Supplementary Note: Substitutions in a nanobody directed at a DUF2203 domain-containing protein

The target is a DUF2203 domain-containing protein from Myxococcia, and the sequence shown may be a single domain of it. The binder is a nanobody of 119 residues. Structures and outcomes alike are computed, not measured: they are what a structure prediction model leads one to expect, and real binding may differ. Residues are numbered sequentially along each chain shown, not by an antibody scheme.

Target sequence: MTRRQYTVAEVENLIPTLEGIFTQILQLRVGLRGIERKLERAGVTIEVDEESEDEMQVASRSSQGPEAPDVRHARAVFRGFYEALSDGLEQIRTLGGEVKDLDMGLVDFPGRRGADDILLCWRLGEKRIEFWHPVDGGFANRRPLDEGISRTPSQMD

Starting design: EVQLVESGGGLVQPGGSLRLSCAASGRTSSINYMGWFRQAPGQEREFVALIYWRGGDTDYSDSAKGRFTISRDNAKNTVYLQMNSLKPEDTGVYFCAARDIILGDYYYWGQGTQVTVSS

In the modelled complex, the starting design sits across a helical face of the target and the strands and loops beside it. CDR3 supplies the greasy part of the contact: binder I102 lies against target Y82, L85, S86 and L89, I101 reaches V99 and L102, and L103 touches V48 and Y82. Binder D100 and S30 both hydrogen-bond to target Y82. CDR2 covers the strands, where binder Y52 rests on E98 and K100 and D57 forms a salt bridge with K100. Binder R54 lies near target R93, a pairing of like charges, and the framework residue E1 sits close to target D49, another such pairing. Each variant below is compared with the reference, the best design so far, which at first is the starting design.

1. Variant Y52->H/Y108->H changes one CDR2 and one CDR3 residue. In the reference, Y52 rests on target E98 and K100, while Y108 makes only marginal contact with V48. Against the reference, Y52->H/Y108->H likely ties on binding, and the reference is unchanged. H52 keeps both of its neighbors, and H108 now packs against V48 and hydrogen-bonds to D49, although the whole pose shifts. A plausible reason for the tie is that histidine, also a flat aromatic ring, can stand in for tyrosine at position 52.

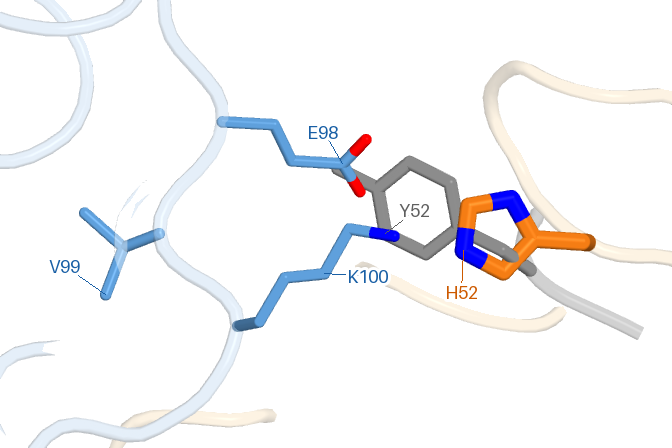
Close-up of Y52->H near target E98, V99 and K100, with the old side chain in gray, the new one in orange and the target's residues in blue. Only one of the repeated predictions is pictured each time, with dashes for its possible hydrogen bonds; the discussion ignores those that don't recur across predictions.

2. Variant Y33->A trims a CDR1 residue whose large ring only grazes target K100. The outcome of Y33->A for engagement of the target is predicted to be an improvement, and the reference now carries A33. The alanine has no steady contact of its own. Elsewhere, the backbone of binder T58 gains a hydrogen bond to the backbone of target G137, and E1 comes near E47, a like charge. The gain may come from removing bulk that contributed little, though the contacts do not prove it.

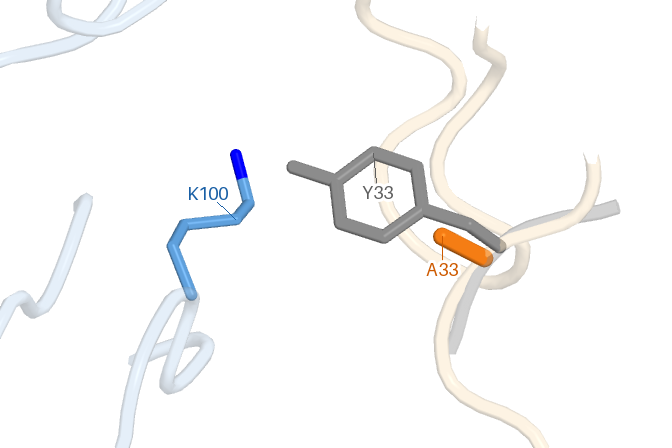
Close-up of Y33->A beside target K100.

3. Variant R54->G/D59->G places two glycines in CDR2. R54 packs against target R93 despite the like charge, and D59 lightly contacts D136, G137 and N141. Binding to the target under R54->G/D59->G is predicted to be preserved, and the reference stays as it was. The backbone of G54 now hydrogen-bonds to target R3 and E98, and binder D57 packs on H133. In exchange, the T58 bond to G137 and the hydrogen bond from binder Y107 to the backbone of I46 disappear. The tie may reflect these gains and losses offsetting one another.

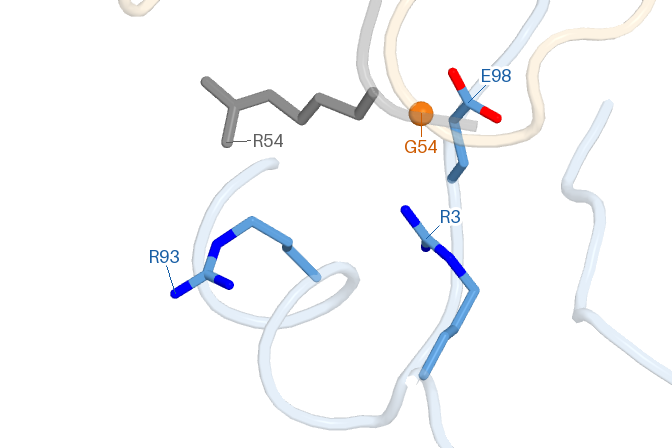
Close-up of R54->G near target R3, R93 and E98.

4. Variant G104->L puts a bulky side chain in CDR3, at a glycine with no steady target contact. Variant G104->L is annotated as affinity-lowering by prediction, and the reference is kept. The model no longer places the binder with confidence, so there are no new contacts to interpret. One inference is that leucine's bulk disturbs a loop that glycine lets fold compactly.

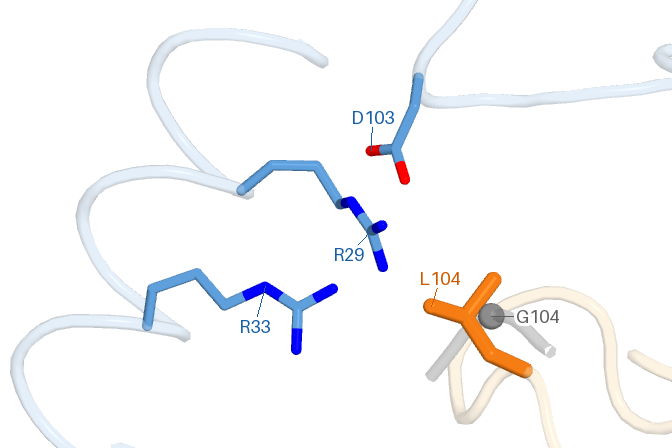
Close-up of G104->L near target R29, R33 and D103.

5. Variant D57->G removes a charged CDR2 side chain. D57 forms a salt bridge with target K100 and packs on L119 and V135, while lying close to the like charges of E98 and D108. Entry type: variant. Change: D57->G. Verdict: predicted to be destabilizing for binding. D57 therefore stays in the reference. No reliable placement emerges for the variant. The likely reason is that glycine has no charge with which to answer K100.

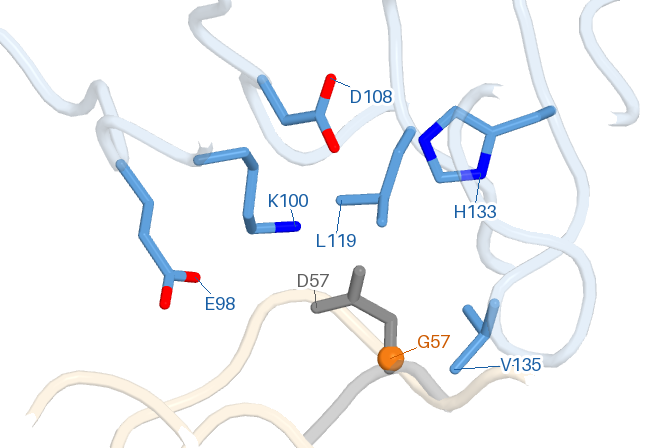
Close-up of D57->G, laid onto the earlier design's pose, near target E98, K100, D108, L119, H133 and V135.

6. Variant Y52->N/I102->S alters CDR2 and CDR3 together. Y52 packs on target K100, while I102 lies against Y82, L85, S86 and L89 and its backbone hydrogen-bonds to R29. Put simply, Y52->N/I102->S is predicted to make this binder stick to the target much less tightly, and neither substitution is carried forward. The modelled pose falls apart. Serine is small and polar where isoleucine fills a greasy surface, which may explain much of the loss, but the pair does not show how the damage divides.

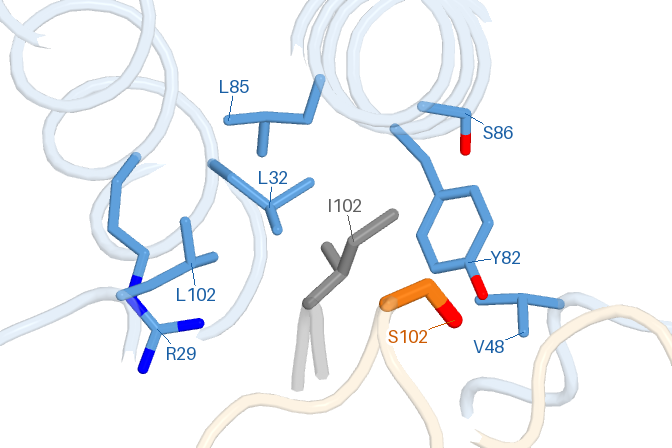
Close-up of I102->S, laid onto the earlier design's pose, near target R29, L32, V48, Y82, L85, S86 and L102.

7. Variant T58->I/Y107->D joins a CDR2 change to a CDR3 change. The backbone of T58 hydrogen-bonds to the backbones of target V135 and G137, and the side chain of Y107 hydrogen-bonds to the backbone of I46. Against the reference, T58->I/Y107->D likely loses on binding by a wide margin, and the reference is unchanged. No dependable pose remains. Aspartate at 107 would bring negative charge toward a loop that already holds acidic E47, D49 and E50, a possible cause, but the two effects cannot be separated.

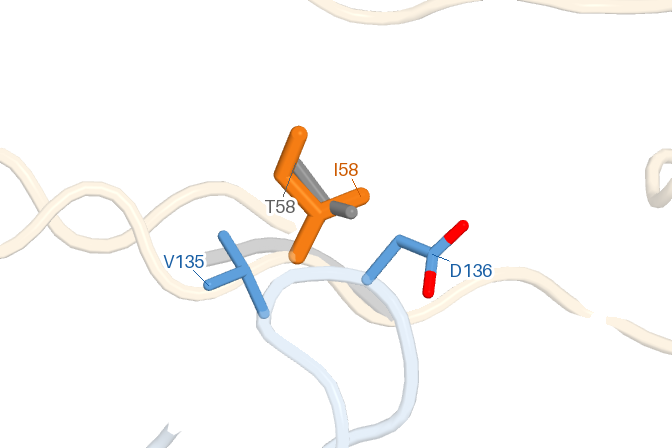
Close-up of T58->I, laid onto the earlier design's pose, near target V135 and D136.

8. Variant G55->L gives a side chain to a CDR2 glycine that touches the target only through a backbone hydrogen bond to E98. The outcome of G55->L for engagement of the target is predicted to be an improvement, and L55 joins A33 in the reference. L55 packs on target R3, E98, D108, P110 and L119. Binder R54 gains a salt bridge with E98, while the T58 bond to G137 is lost. The likely reason is added greasy contact, notably with P110 and L119.

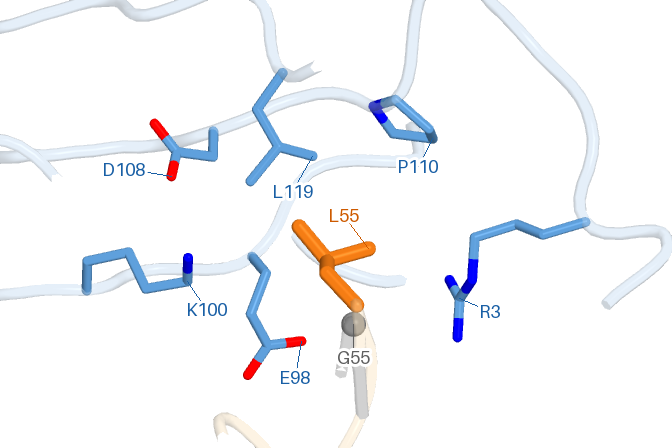
Close-up of G55->L near target R3, E98, K100, D108, P110 and L119.

9. Variant L55->H replaces that CDR2 leucine, with its packing on target R3, E98, D108, P110 and L119, by a polar aromatic ring. Binding to the target under L55->H is predicted to be severely impaired, and L55 is retained. The model finds no trustworthy arrangement. Histidine's greater polarity may suit P110 and L119 poorly, but no contacts are available to account for so large a loss.

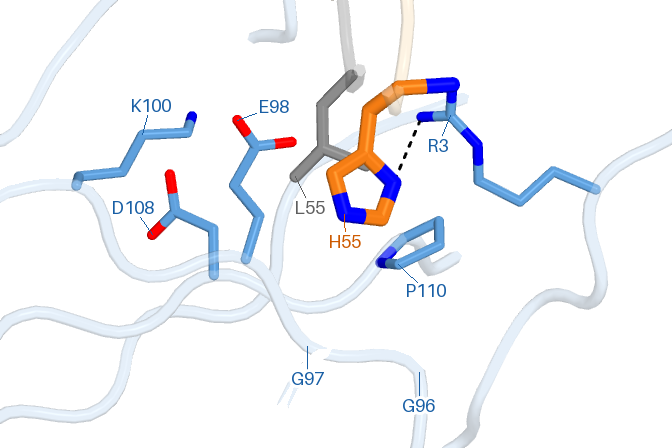
Close-up of L55->H near target R3, G96, G97, E98, K100, D108 and P110.

10. Variant I102->M exchanges one greasy CDR3 residue for another. I102 packs on target Y82, L85, S86 and L89. Variant I102->M is annotated as affinity-lowering by prediction, and the reference keeps I102. M102 still meets Y82, L85 and S86 but loses L89. Binder D100 and L103 also lose their contacts with Y82, although R99 gains a salt bridge with D101. Methionine's longer, more flexible chain probably fills this site less well.

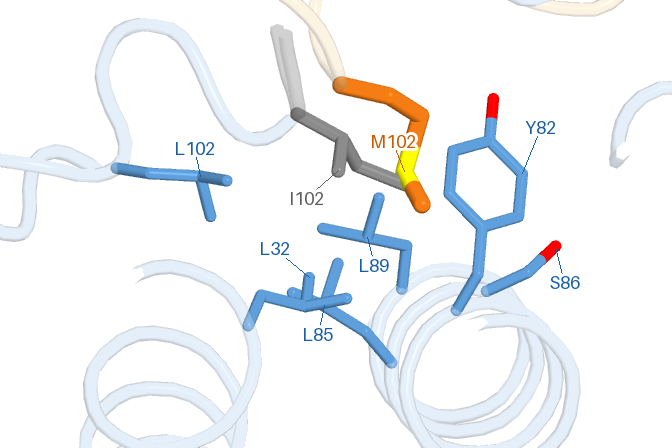
Close-up of I102->M near target L32, Y82, L85, S86, L89 and L102.

11. Variant Y52->F removes only the hydroxyl from the CDR2 tyrosine that packs on target K100. Entry type: variant. Change: Y52->F. Verdict: predicted to be neutral for binding. The reference remains as before. F52 packs on K100 just as Y52 does, which suggests that the ring matters here and the hydroxyl does not.

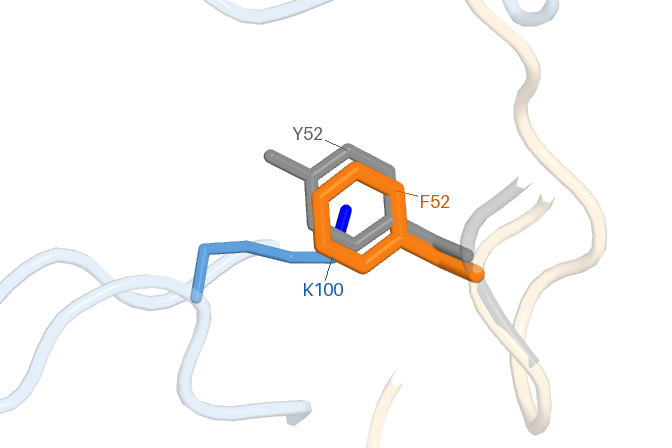
Close-up of Y52->F beside target K100.

12. Variant D100->E/Y107->R changes two CDR3 residues. D100 hydrogen-bonds to and packs on target Y82, and the side chain of Y107 hydrogen-bonds to the backbone of I46. Put simply, D100->E/Y107->R is predicted to make this binder stick to the target just as before, and the reference does not change. E100 and R107 reproduce the contacts of the residues they replace. Glutamate keeps the acidic group of aspartate, and arginine can still hydrogen-bond, so the tie is unsurprising.

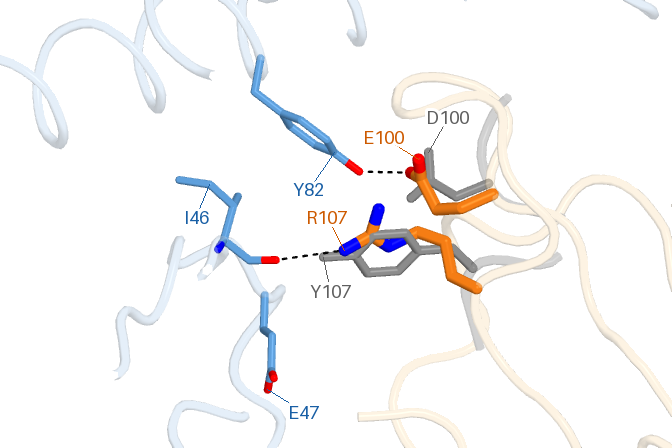
Close-up of D100->E/Y107->R near target I46, E47 and Y82.

13. Variant R27->D/D57->E reverses a charge in CDR1 and lengthens an acid in CDR2. The side chain of R27 hydrogen-bonds to the backbone of target V48, and D57 holds its salt bridge with K100 while packing on L119 and V135. Against the reference, R27->D/D57->E likely loses on binding, and neither change is adopted. E57 keeps those contacts and adds F139, whereas D27 has no steady contact. Suspicion falls on D27, whose negative charge suits the acidic loop around V48 poorly, but the pair leaves this unproven.

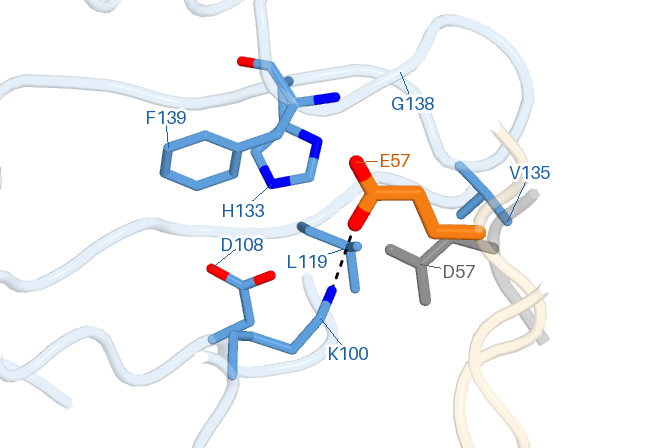
Close-up of D57->E near target K100, D108, L119, H133, V135, G138 and F139.

14. Variant R99->K keeps the positive charge at a CDR3 position whose side chain hydrogen-bonds to the backbone of target K100. The outcome of R99->K for engagement of the target is predicted to be no change, and R99 stays in the reference. K99 makes no steady contact, so the lost hydrogen bond appears to be dispensable.

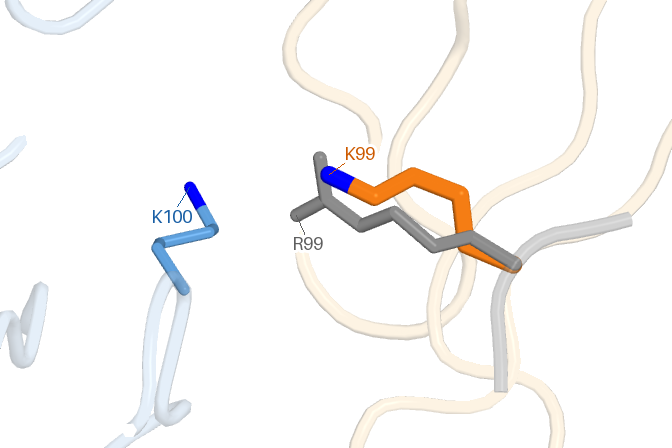
Close-up of R99->K beside target K100.

15. Variant I102->F places an aromatic ring where I102 packs on target Y82, L85, S86 and L89. Binding to the target under I102->F is predicted to be impaired, and I102 is kept. F102 holds all four neighbors, and its backbone hydrogen-bonds to R29, yet the pose shifts. The salt bridge from binder R54 to E98 is lost, as are the packing of D100 on Y82 and of L103 on V48. The ring's extra bulk may force this rearrangement.

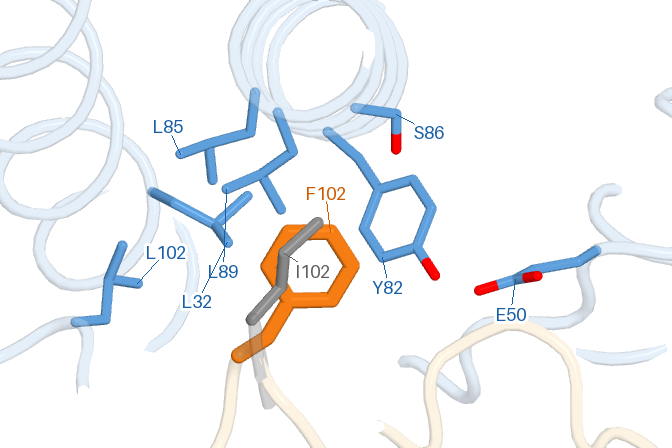
Close-up of I102->F near target L32, E50, Y82, L85, S86, L89 and L102.

16. Variant L55->E puts a negative charge at the CDR2 position where L55 packs on target R3, E98, D108, P110 and L119. Variant L55->E is annotated as affinity-lowering by prediction, and L55 remains. E55 gains salt bridges with R3 and K100 but loses its contact with P110 and lies near D108, a like charge. The new attractions apparently do not repay the lost greasy contact and the added repulsion.

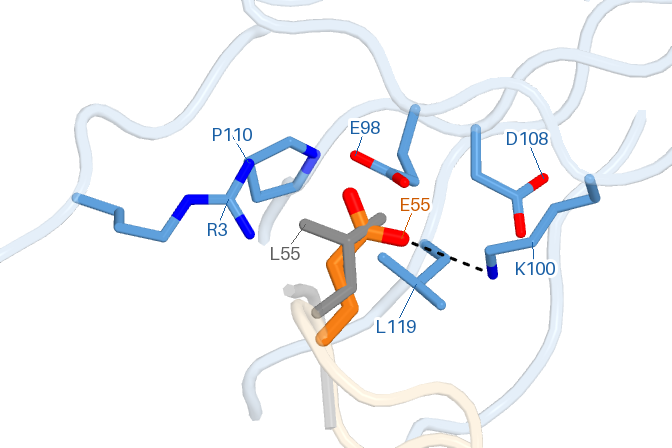
Close-up of L55->E near target R3, E98, K100, D108, P110 and L119.

17. Variant S30->N/R54->D changes CDR1 and CDR2. S30 hydrogen-bonds to and packs on target Y82. R54 forms a salt bridge with E98 but lies near the like charges of R3 and R93. Entry type: variant. Change: S30->N/R54->D. Verdict: predicted to be stabilizing for binding. Both substitutions enter the reference, alongside A33 and L55. N30 adds a hydrogen bond to S86, and L55 adds contact with F109. D54 escapes the repulsion from R3 and R93 but now sits near E98, a like charge. Relief of the arginine crowding may help, though the two contributions cannot be told apart.

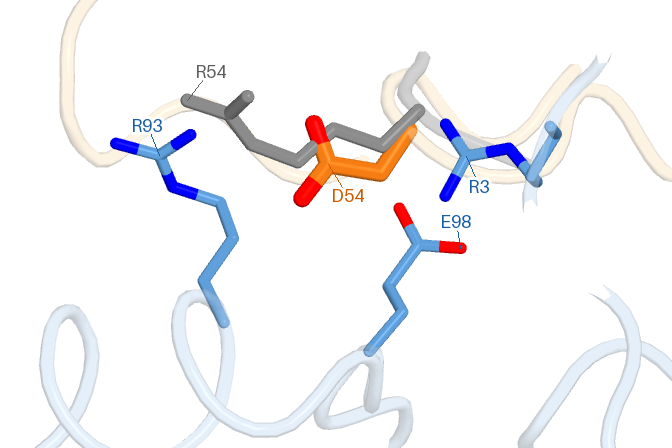
Close-up of R54->D near target R3, R93 and E98.

18. Variant D57->E/R99->N lengthens the CDR2 acid and removes a CDR3 charge. D57 forms its salt bridge with target K100, while R99 hydrogen-bonds to the backbone of K100 and forms a salt bridge with D101. Put simply, D57->E/R99->N is predicted to make this binder stick to the target just as before, and the reference stands. E57 keeps the salt bridge and gains a hydrogen bond to the backbone of G138. N99 has no steady contact, and some packing by binder N30 and I101 is lost. Retaining the acid at 57 probably helps to preserve the interface.

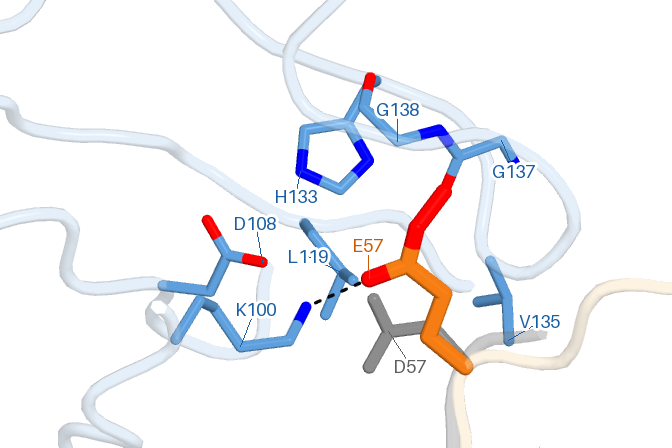
Close-up of D57->E near target K100, D108, L119, H133, V135, G137 and G138.

The best design overall is therefore the starting sequence with S30->N, Y33->A, R54->D and G55->L. It is predicted to bind far better than the starting design, and its modelled interface carries moderate confidence.

Final design: EVQLVESGGGLVQPGGSLRLSCAASGRTSNINAMGWFRQAPGQEREFVALIYWDLGDTDYSDSAKGRFTISRDNAKNTVYLQMNSLKPEDTGVYFCAARDIILGDYYYWGQGTQVTVSS

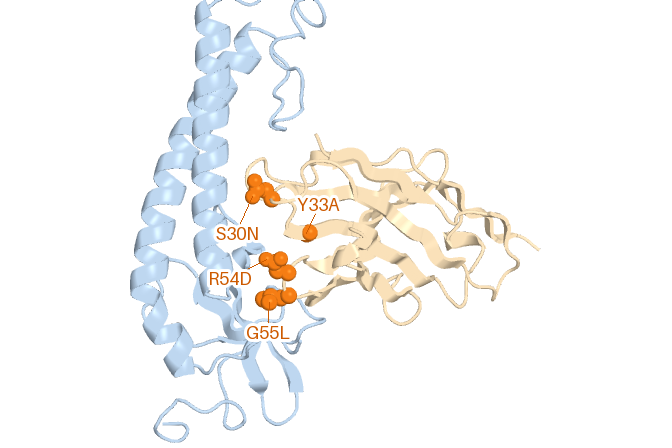
The whole final complex, with the target in pale blue, the binder in pale orange and the side chains that differ from the start as orange spheres.

Taken together, the predictions favor a binder that offers this target a greasy CDR3 tip and a CDR2 that is part greasy, part acidic. Position 102 carries the helical contact with Y82, L85, S86 and L89, and isoleucine is favored there: methionine and phenylalanine both fare worse, and serine fails in a paired variant. Position 55 favors leucine against P110, L119 and their charged neighbors, over glycine, histidine or glutamate. Position 57 needs an acid to face K100. Glycine loses, while glutamate keeps the salt bridge, tying in one pair and losing in another that also alters R27. Position 52 calls for a flat ring over K100, whether tyrosine, phenylalanine or, in a paired variant, histidine.

Other positions are more permissive or less certain. An acid at 100 serves Y82, and R99 seems replaceable despite its polar contacts. Alanine is preferred to tyrosine at 33. Asparagine at 30 and aspartate at 54 are favored only as a pair. The predictions advise against bulk at 104, and they counsel caution about adding negative charge near the acidic loop at E47, D49 and E50, where both variants that do so also carry a second change.